# Tuning a minibinder against an actinomycete phosphatase

The starting design was a 71-residue minibinder that laid two helices against a protein-tyrosine-phosphatase from Actinomycetes. The structures and binding effects described here may be plausible, but all were computed and none was measured.

Target sequence: MSLPEPLDPAGPYRVSLVCLGNICRSPMAEKVLTAELGRAGLTGAVAVDSSGTGGWHVGSGMDSRAAAALRVHGYPTDHTARRFDPARFADRDLILAMDLDNLDELVQLAPDPQAVDERLRLFRTFAPGGGGSANPEVPDPYYGGDDGFSTVLSMVESAAKGLTAELSARFGAQTRR

Starting binder sequence: MIDKEDEKKLKKLKKKSKELRDILIELALSSDINSREEYKKFFRKYFKVRNEIEKEEEKLKKKEKEKEKHH

The two are predicted to dock like this:
Amino acid sequence: MSLPEPLDPAGPYRVSLVCLGNICRSPMAEKVLTAELGRAGLTGAVAVDSSGTGGWHVGSGMDSRAAAALRVHGYPTDHTARRFDPARFADRDLILAMDLDNLDELVQLAPDPQAVDERLRLFRTFAPGGGGSANPEVPDPYYGGDDGFSTVLSMVESAAKGLTAELSARFGAQTRR
Amino acid sequence: MIDKEDEKKLKKLKKKSKELRDILIELALSSDINSREEYKKFFRKYFKVRNEIEKEEEKLKKKEKEKEKHH
């Protein structure tokens, strides 16, 4: 499926990653996607942020296990958890849910279907090699063991690479001097 | 409406929601030229069904509160 047209052709293409608490999955996805975009020369063309559908952790840093997984793979870990603001439906070109519960919550917050009907998608649907409908989610690692965070990182890296490839095909020439 | 009928309606809506989510995932993964327009079409159906589910869940939540007050 093709990327939606930019809401503002004069500004950066804006991507938001959303999970429940904004301390595990969506901040990991934010850091990984930002790094992939940097490697592709897209830092000026694409803006990335993240938030959570719940507010329990607002103001907190990343979960220590998520940070440890990122550090092992050389990603930055600076983060301040934020709650998803429904005003973002008006100024984000893509809003990417980590799982189906996140997707359902975001739909409940949307002002109308036209604001989100091509811009609200599951992040993992960008993974190359066709992760099919059988495995469309990045599962919540919060209550699991440490290997759950390695699994999340792998899923996030795959989806970030696929999304970056599509963004590079669309905006690659714009980042040249 | 009886609690049994409300539960049956909610169950049917949740089944429809799951079917629509499966369609949306298939369309998001598709390279078909029409997949973007079809995604928008089915998302609008999904949006409507999610709103109906929310209304039915609020209805059941209110009934539970009223039962607790009379207990």

On the binder's first helix, R21 formed a salt bridge with target D104, while I25 and L29 rested near target L122 and T125. The backbones of binder A28 and S30 hydrogen-bonded to the target's first residue, M1.

The second helix presented an aromatic row of Y39, F43, Y46 and F47, the last three gathered around target V107. Alongside them, binder R36, R44 and R50 paired with the target's acidic E118, D117 and D104, respectively.

Each variant was made from, and compared with, the best design so far, called the parent sequence.

## 1. S30->F and R36->H

Binder S30, in the loop between the helices, shared a backbone hydrogen bond with target M1. R36, on the second helix, touched target M1, bonded to the backbone of L3 and paired with E118.

The predicted effect was strongly negative, and no reliable binding pose emerged. A bulky ring may have disturbed the loop, or the shorter, mostly neutral histidine may have been a poor substitute, but this variant could not separate the two.

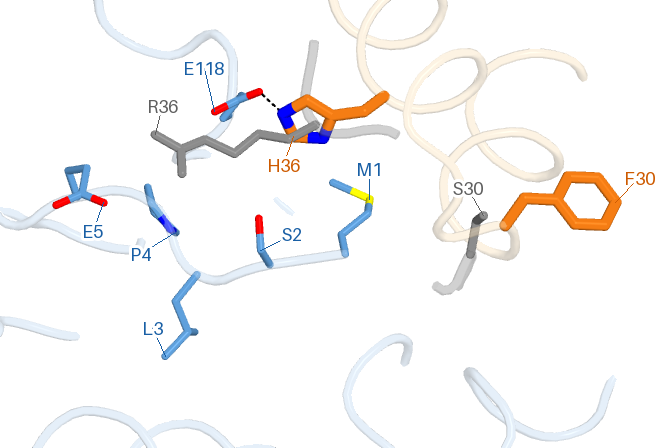
S30->F and R36->H beside target M1 through E5 and E118, with old side chains in gray, new ones in orange and target residues in blue. These views use one predicted model apiece and draw its polar contacts as dashes; the discussion ignores those that don't recur across predictions.

## 2. K40->H

Binder K40 lay against target D117 and E118 from the second helix. With histidine there, the modelled interaction got weaker.

H40 hydrogen-bonded to both acids, although elsewhere binder R36 lost its bond to the target L3 backbone. This acidic patch may suit a flexible, positively charged side chain better than a largely neutral ring.

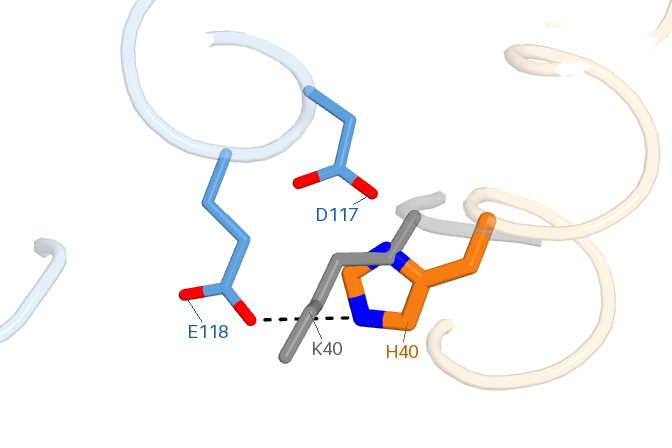
K40->H next to target D117 and E118.

## 3. F47->I

On the binder's second helix, F47 nestled against target V107, D112 and P113. Isoleucine had a large negative predicted effect.

The binder could no longer be placed with confidence. Isoleucine is also hydrophobic, but its short, branched shape probably could not cover the surface that a flat ring did.

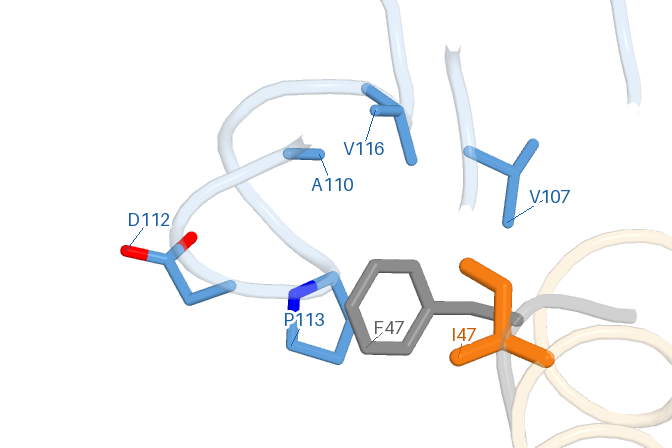
F47->I among target V107, A110, D112, P113 and V116.

## 4. F47->L

This mutation put leucine in place of the same ring, beside target V107, D112 and P113. The modelled interaction became far weaker.

Again there was no dependable pose. Moving the branch point outward had not helped, which suggested that the site needed an aromatic ring's reach and shape as well as its hydrophobicity.

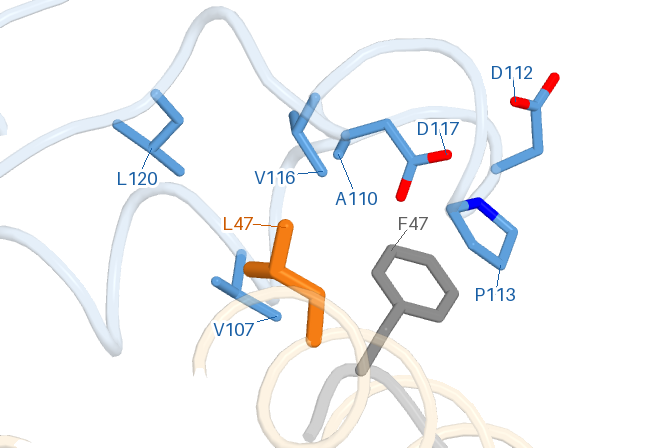
F47->L with nearby target residues including V107, D112, P113 and L120.

## 5. A28->I and R36->K

Binder A28, on the first helix, touched target T125 and bonded to the M1 backbone. Binder R36 contacted target M1, L3 and E118. Together, the mutations had a negative predicted effect.

K36 kept the salt bridge to E118, but the binder shifted: I28 now met target L103, and I25 left target L122 and P136. Isoleucine's branching near the backbone may have unseated the first helix, though neither mutation was tried alone.

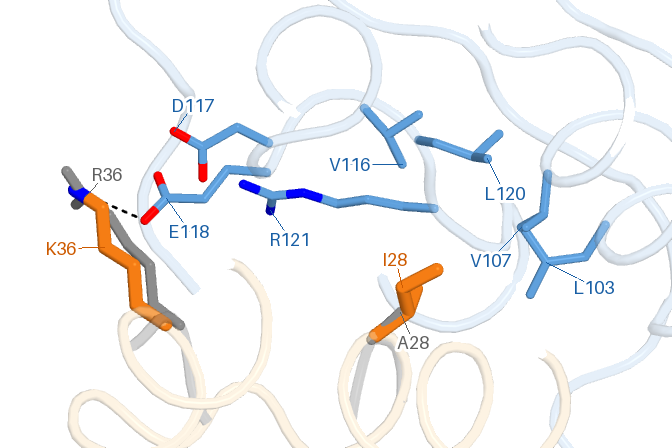
A28->I and R36->K near target L103, E118 and R121, with the old binder overlaid on the new pose.

## 6. F43->L

Binder F43, in the second helix's aromatic row, sat among target V107, V116, D117 and L120. Leucine weakened the modelled interaction.

L43 touched target P113, V116 and D117 but no longer reached V107 or L120, and the binder settled differently. The larger ring probably helped fix the pose by spanning this hydrophobic patch.

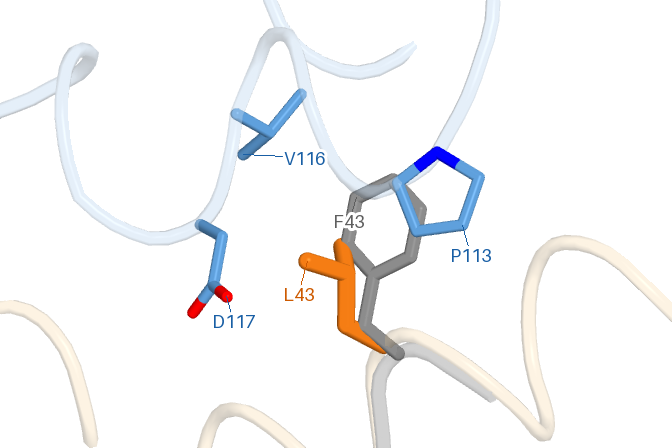
F43->L beside target P113, V116 and D117, with the old binder overlaid on the new pose.

## 7. K18->R and F47->Y

Binder K18, on the first helix, had no lasting contact with the target, while F47 lay against target V107, D112 and P113. The predicted effect was positive, and this variant became the parent sequence.

Y47 kept the ring's contacts, added target A110 and hydrogen-bonded to the backbone of A110, P111 and D112. Binder R50 also gained a hydrogen bond to target Q108, while R18 found no steady partner. A hydroxyl engaging the target loop was the likelier explanation, but the mutations were not tested separately.

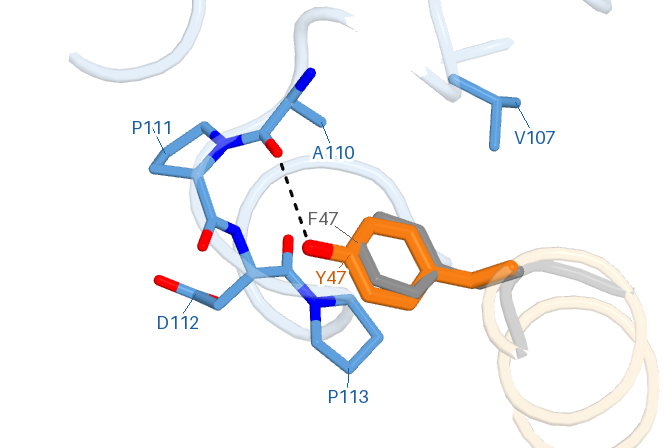
F47->Y against target V107 and A110 through P113.

## 8. A28->M

The small A28 of the binder touched target T125 and shared a backbone bond with M1. Methionine left the modelled interaction about the same and was not kept.

M28 preserved both contacts and reached target R121 and L122, while binder Y46 lost touch with target L103. There seemed to be room for a long, flexible side chain, but no net reward.

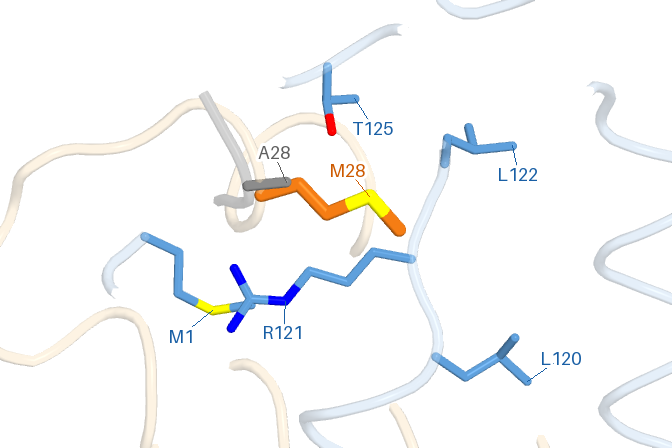
A28->M near target M1, L120, R121, L122 and T125.

## 9. R21->A

From the first helix, binder R21 leaned on target L100 and formed a salt bridge with D104. The predicted effect of trimming it to alanine was roughly neutral, so the parent sequence stood.

A21 only grazed L100, but binder R18 now rested on it. That may have compensated, or the salt bridge may have contributed little in the first place.

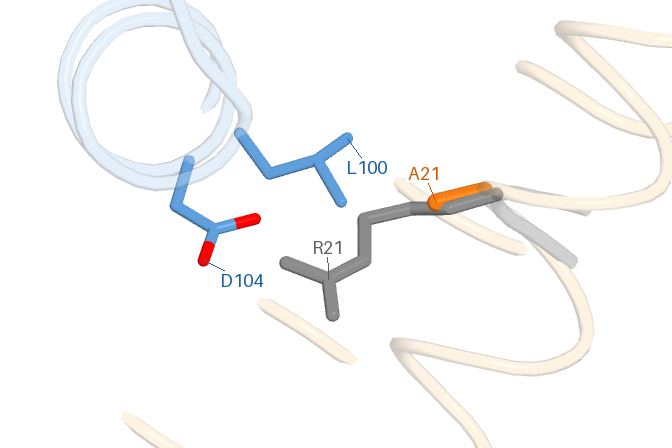
R21->A beside target L100 and D104.

## 10. R50->K

Binder R50, on the second helix, lay against target V107, paired with D104 and hydrogen-bonded to Q108. With lysine, the modelled interaction got much weaker.

K50 kept the salt bridge but lost Q108, and binder Y46 and Y47 each gave up a contact. Charge alone seemed insufficient, perhaps because lysine's single amino group could not link D104 and Q108 as arginine's broad tip did.

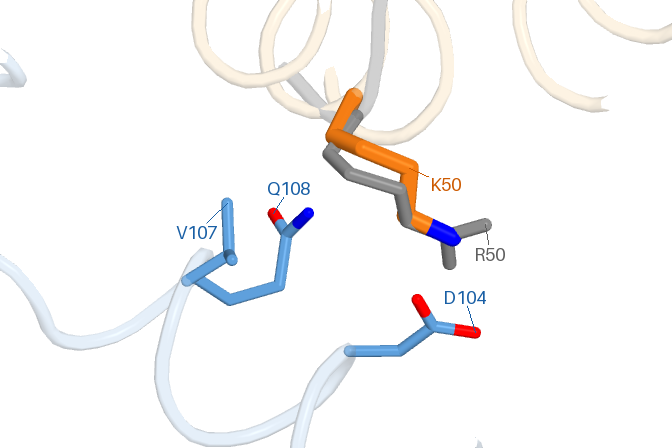
R50->K facing target D104, V107 and Q108.

## 11. E54->K

Farther along the second helix, binder E54 only brushed target Q108. Reversing its charge had a positive predicted effect, and K54 joined the parent sequence.

The lysine settled against Q108. Besides adding this contact, it may have suited the generally acidic target surface better than glutamate did, although it formed no salt bridge.

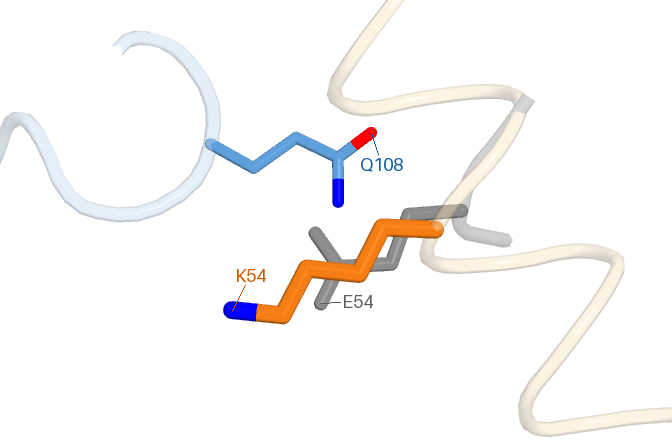
E54->K next to target Q108.

## 12. Y39->F

Binder Y39, on the second helix, sat among target M1, D117, E118 and R121 and hydrogen-bonded to the L120 backbone. The predicted effect of removing its hydroxyl was sharply negative.

No trustworthy pose remained. Since phenylalanine keeps the ring, the hydroxyl's bond to the target backbone was probably a key anchor.

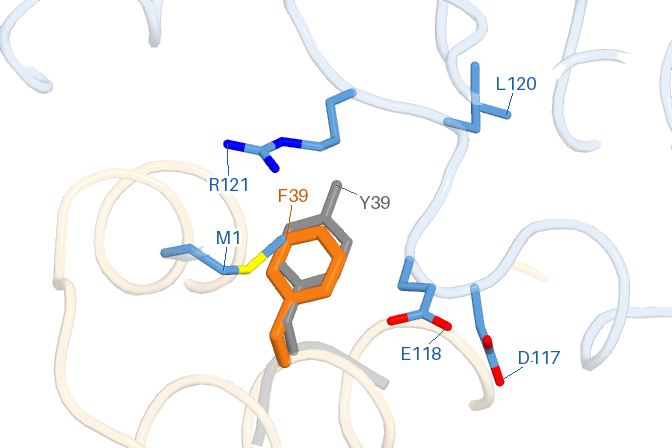
Y39->F among target M1, D117, E118, L120 and R121, with the variant overlaid on the earlier design's pose.

## 13. S35->A

Binder S35, early in the second helix, made only glancing contact with target M1. The modelled interaction was essentially unchanged by alanine, and serine stayed.

A35 was just as marginal a neighbor of M1, suggesting that the serine hydroxyl did little at the interface.

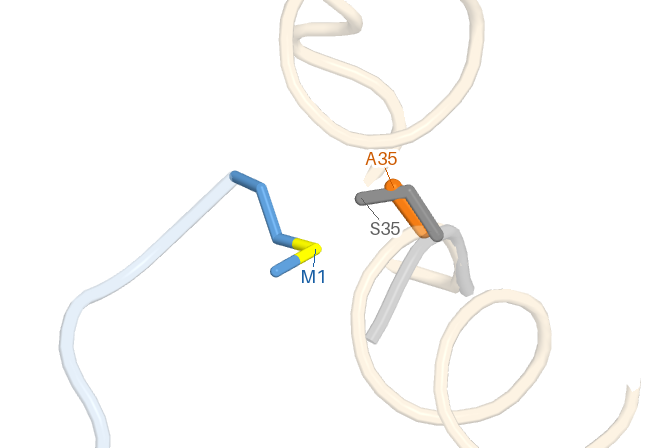
S35->A beside target M1.

## 14. R50->Q

Here glutamine replaced the binder arginine that linked target D104 and Q108 while resting on V107. The predicted effect was about neutral, and R50 was retained.

Q50 had no salt bridge, yet it hydrogen-bonded to both D104 and Q108 and still touched V107. Set beside the lysine result, this suggested that bonding to both partners mattered more than carrying a charge.

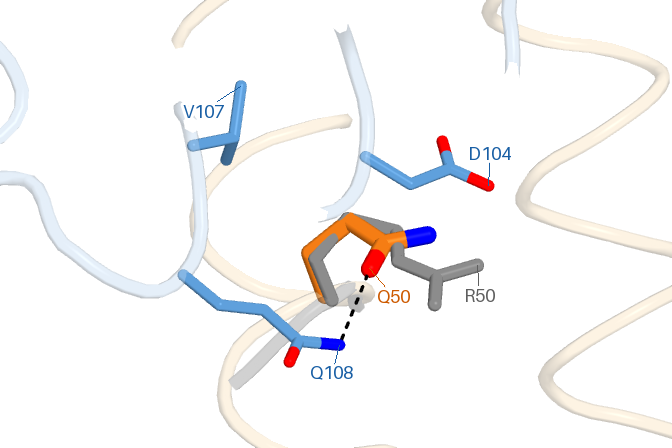
R50->Q facing target D104, V107 and Q108.

## 15. R36->S

In the current parent sequence, binder R36 held only its salt bridge to target E118. Shortening it to serine made no real difference to the modelled interaction, and the mutation was not carried forward.

S36 merely skimmed target M1 and S2. The bridge appeared dispensable, possibly because binder K40 also paired with E118 in the parent sequence.

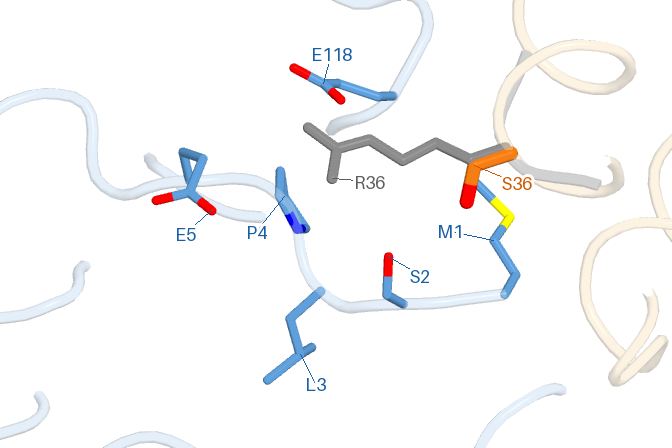
R36->S near target M1 through E5 and E118.

## 16. R50->H

Histidine took the place of binder R50, which had touched target V107 and bonded to D104 and Q108. A much weaker modelled interaction resulted.

H50 touched all three but hydrogen-bonded only to the backbone of D104, and binder R21, Y46 and Y47 lost contacts. The short, rigid ring probably could not link the D104 and Q108 side chains as arginine and glutamine had.

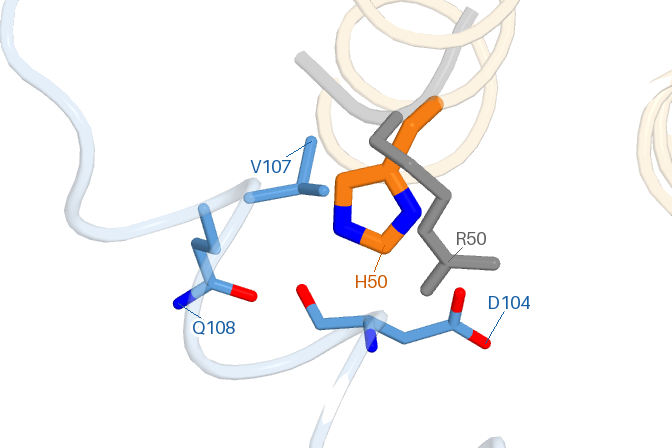
R50->H facing target D104, V107 and Q108.

## The resulting design

Variant 11 was the best overall, carrying K18->R, F47->Y and E54->K. Its modelled interaction was far stronger than the starting design's, and its interface was predicted with confidence.

Final binder sequence: MIDKEDEKKLKKLKKKSRELRDILIELALSSDINSREEYKKFFRKYYKVRNEIKKEEEKLKKKEKEKEKHH

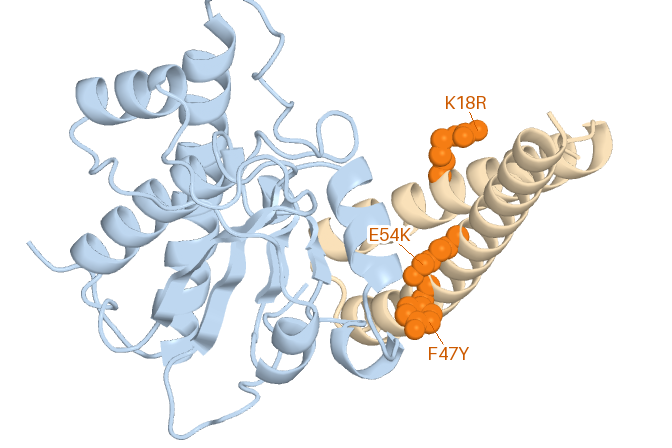
The whole final complex, with the target in pale blue, the binder in pale orange and the side chains changed from the start as orange spheres.

## What this target wants from a binder

The predictions favored an aromatic row on the binder's second helix. They preferred tyrosine at 39, bonding to the target L120 backbone, and phenylalanine at 43, spanning target V107 and L120. Position 47 appeared to need an aromatic ring, with tyrosine in the best design reaching the target backbone at A110 and P111. Binder Y46 contacted target L103, D104 and V107 but was never varied.

At binder position 50, they favored arginine or glutamine, which could bond to both target D104 and Q108. Lysine did better than histidine at 40 and better than glutamate at 54. Binder positions 21, 28, 35 and 36 each tolerated the single mutation tried there.

The changes to avoid, by these predictions, were aliphatic replacements at 43 or 47, loss of the hydroxyl at 39, and lysine or histidine at 50. Pairing S30->F with R36->H, or A28->I with R36->K, was also disfavored. Even conservative-looking swaps carried a large predicted cost when they removed a well-placed hydrogen bond.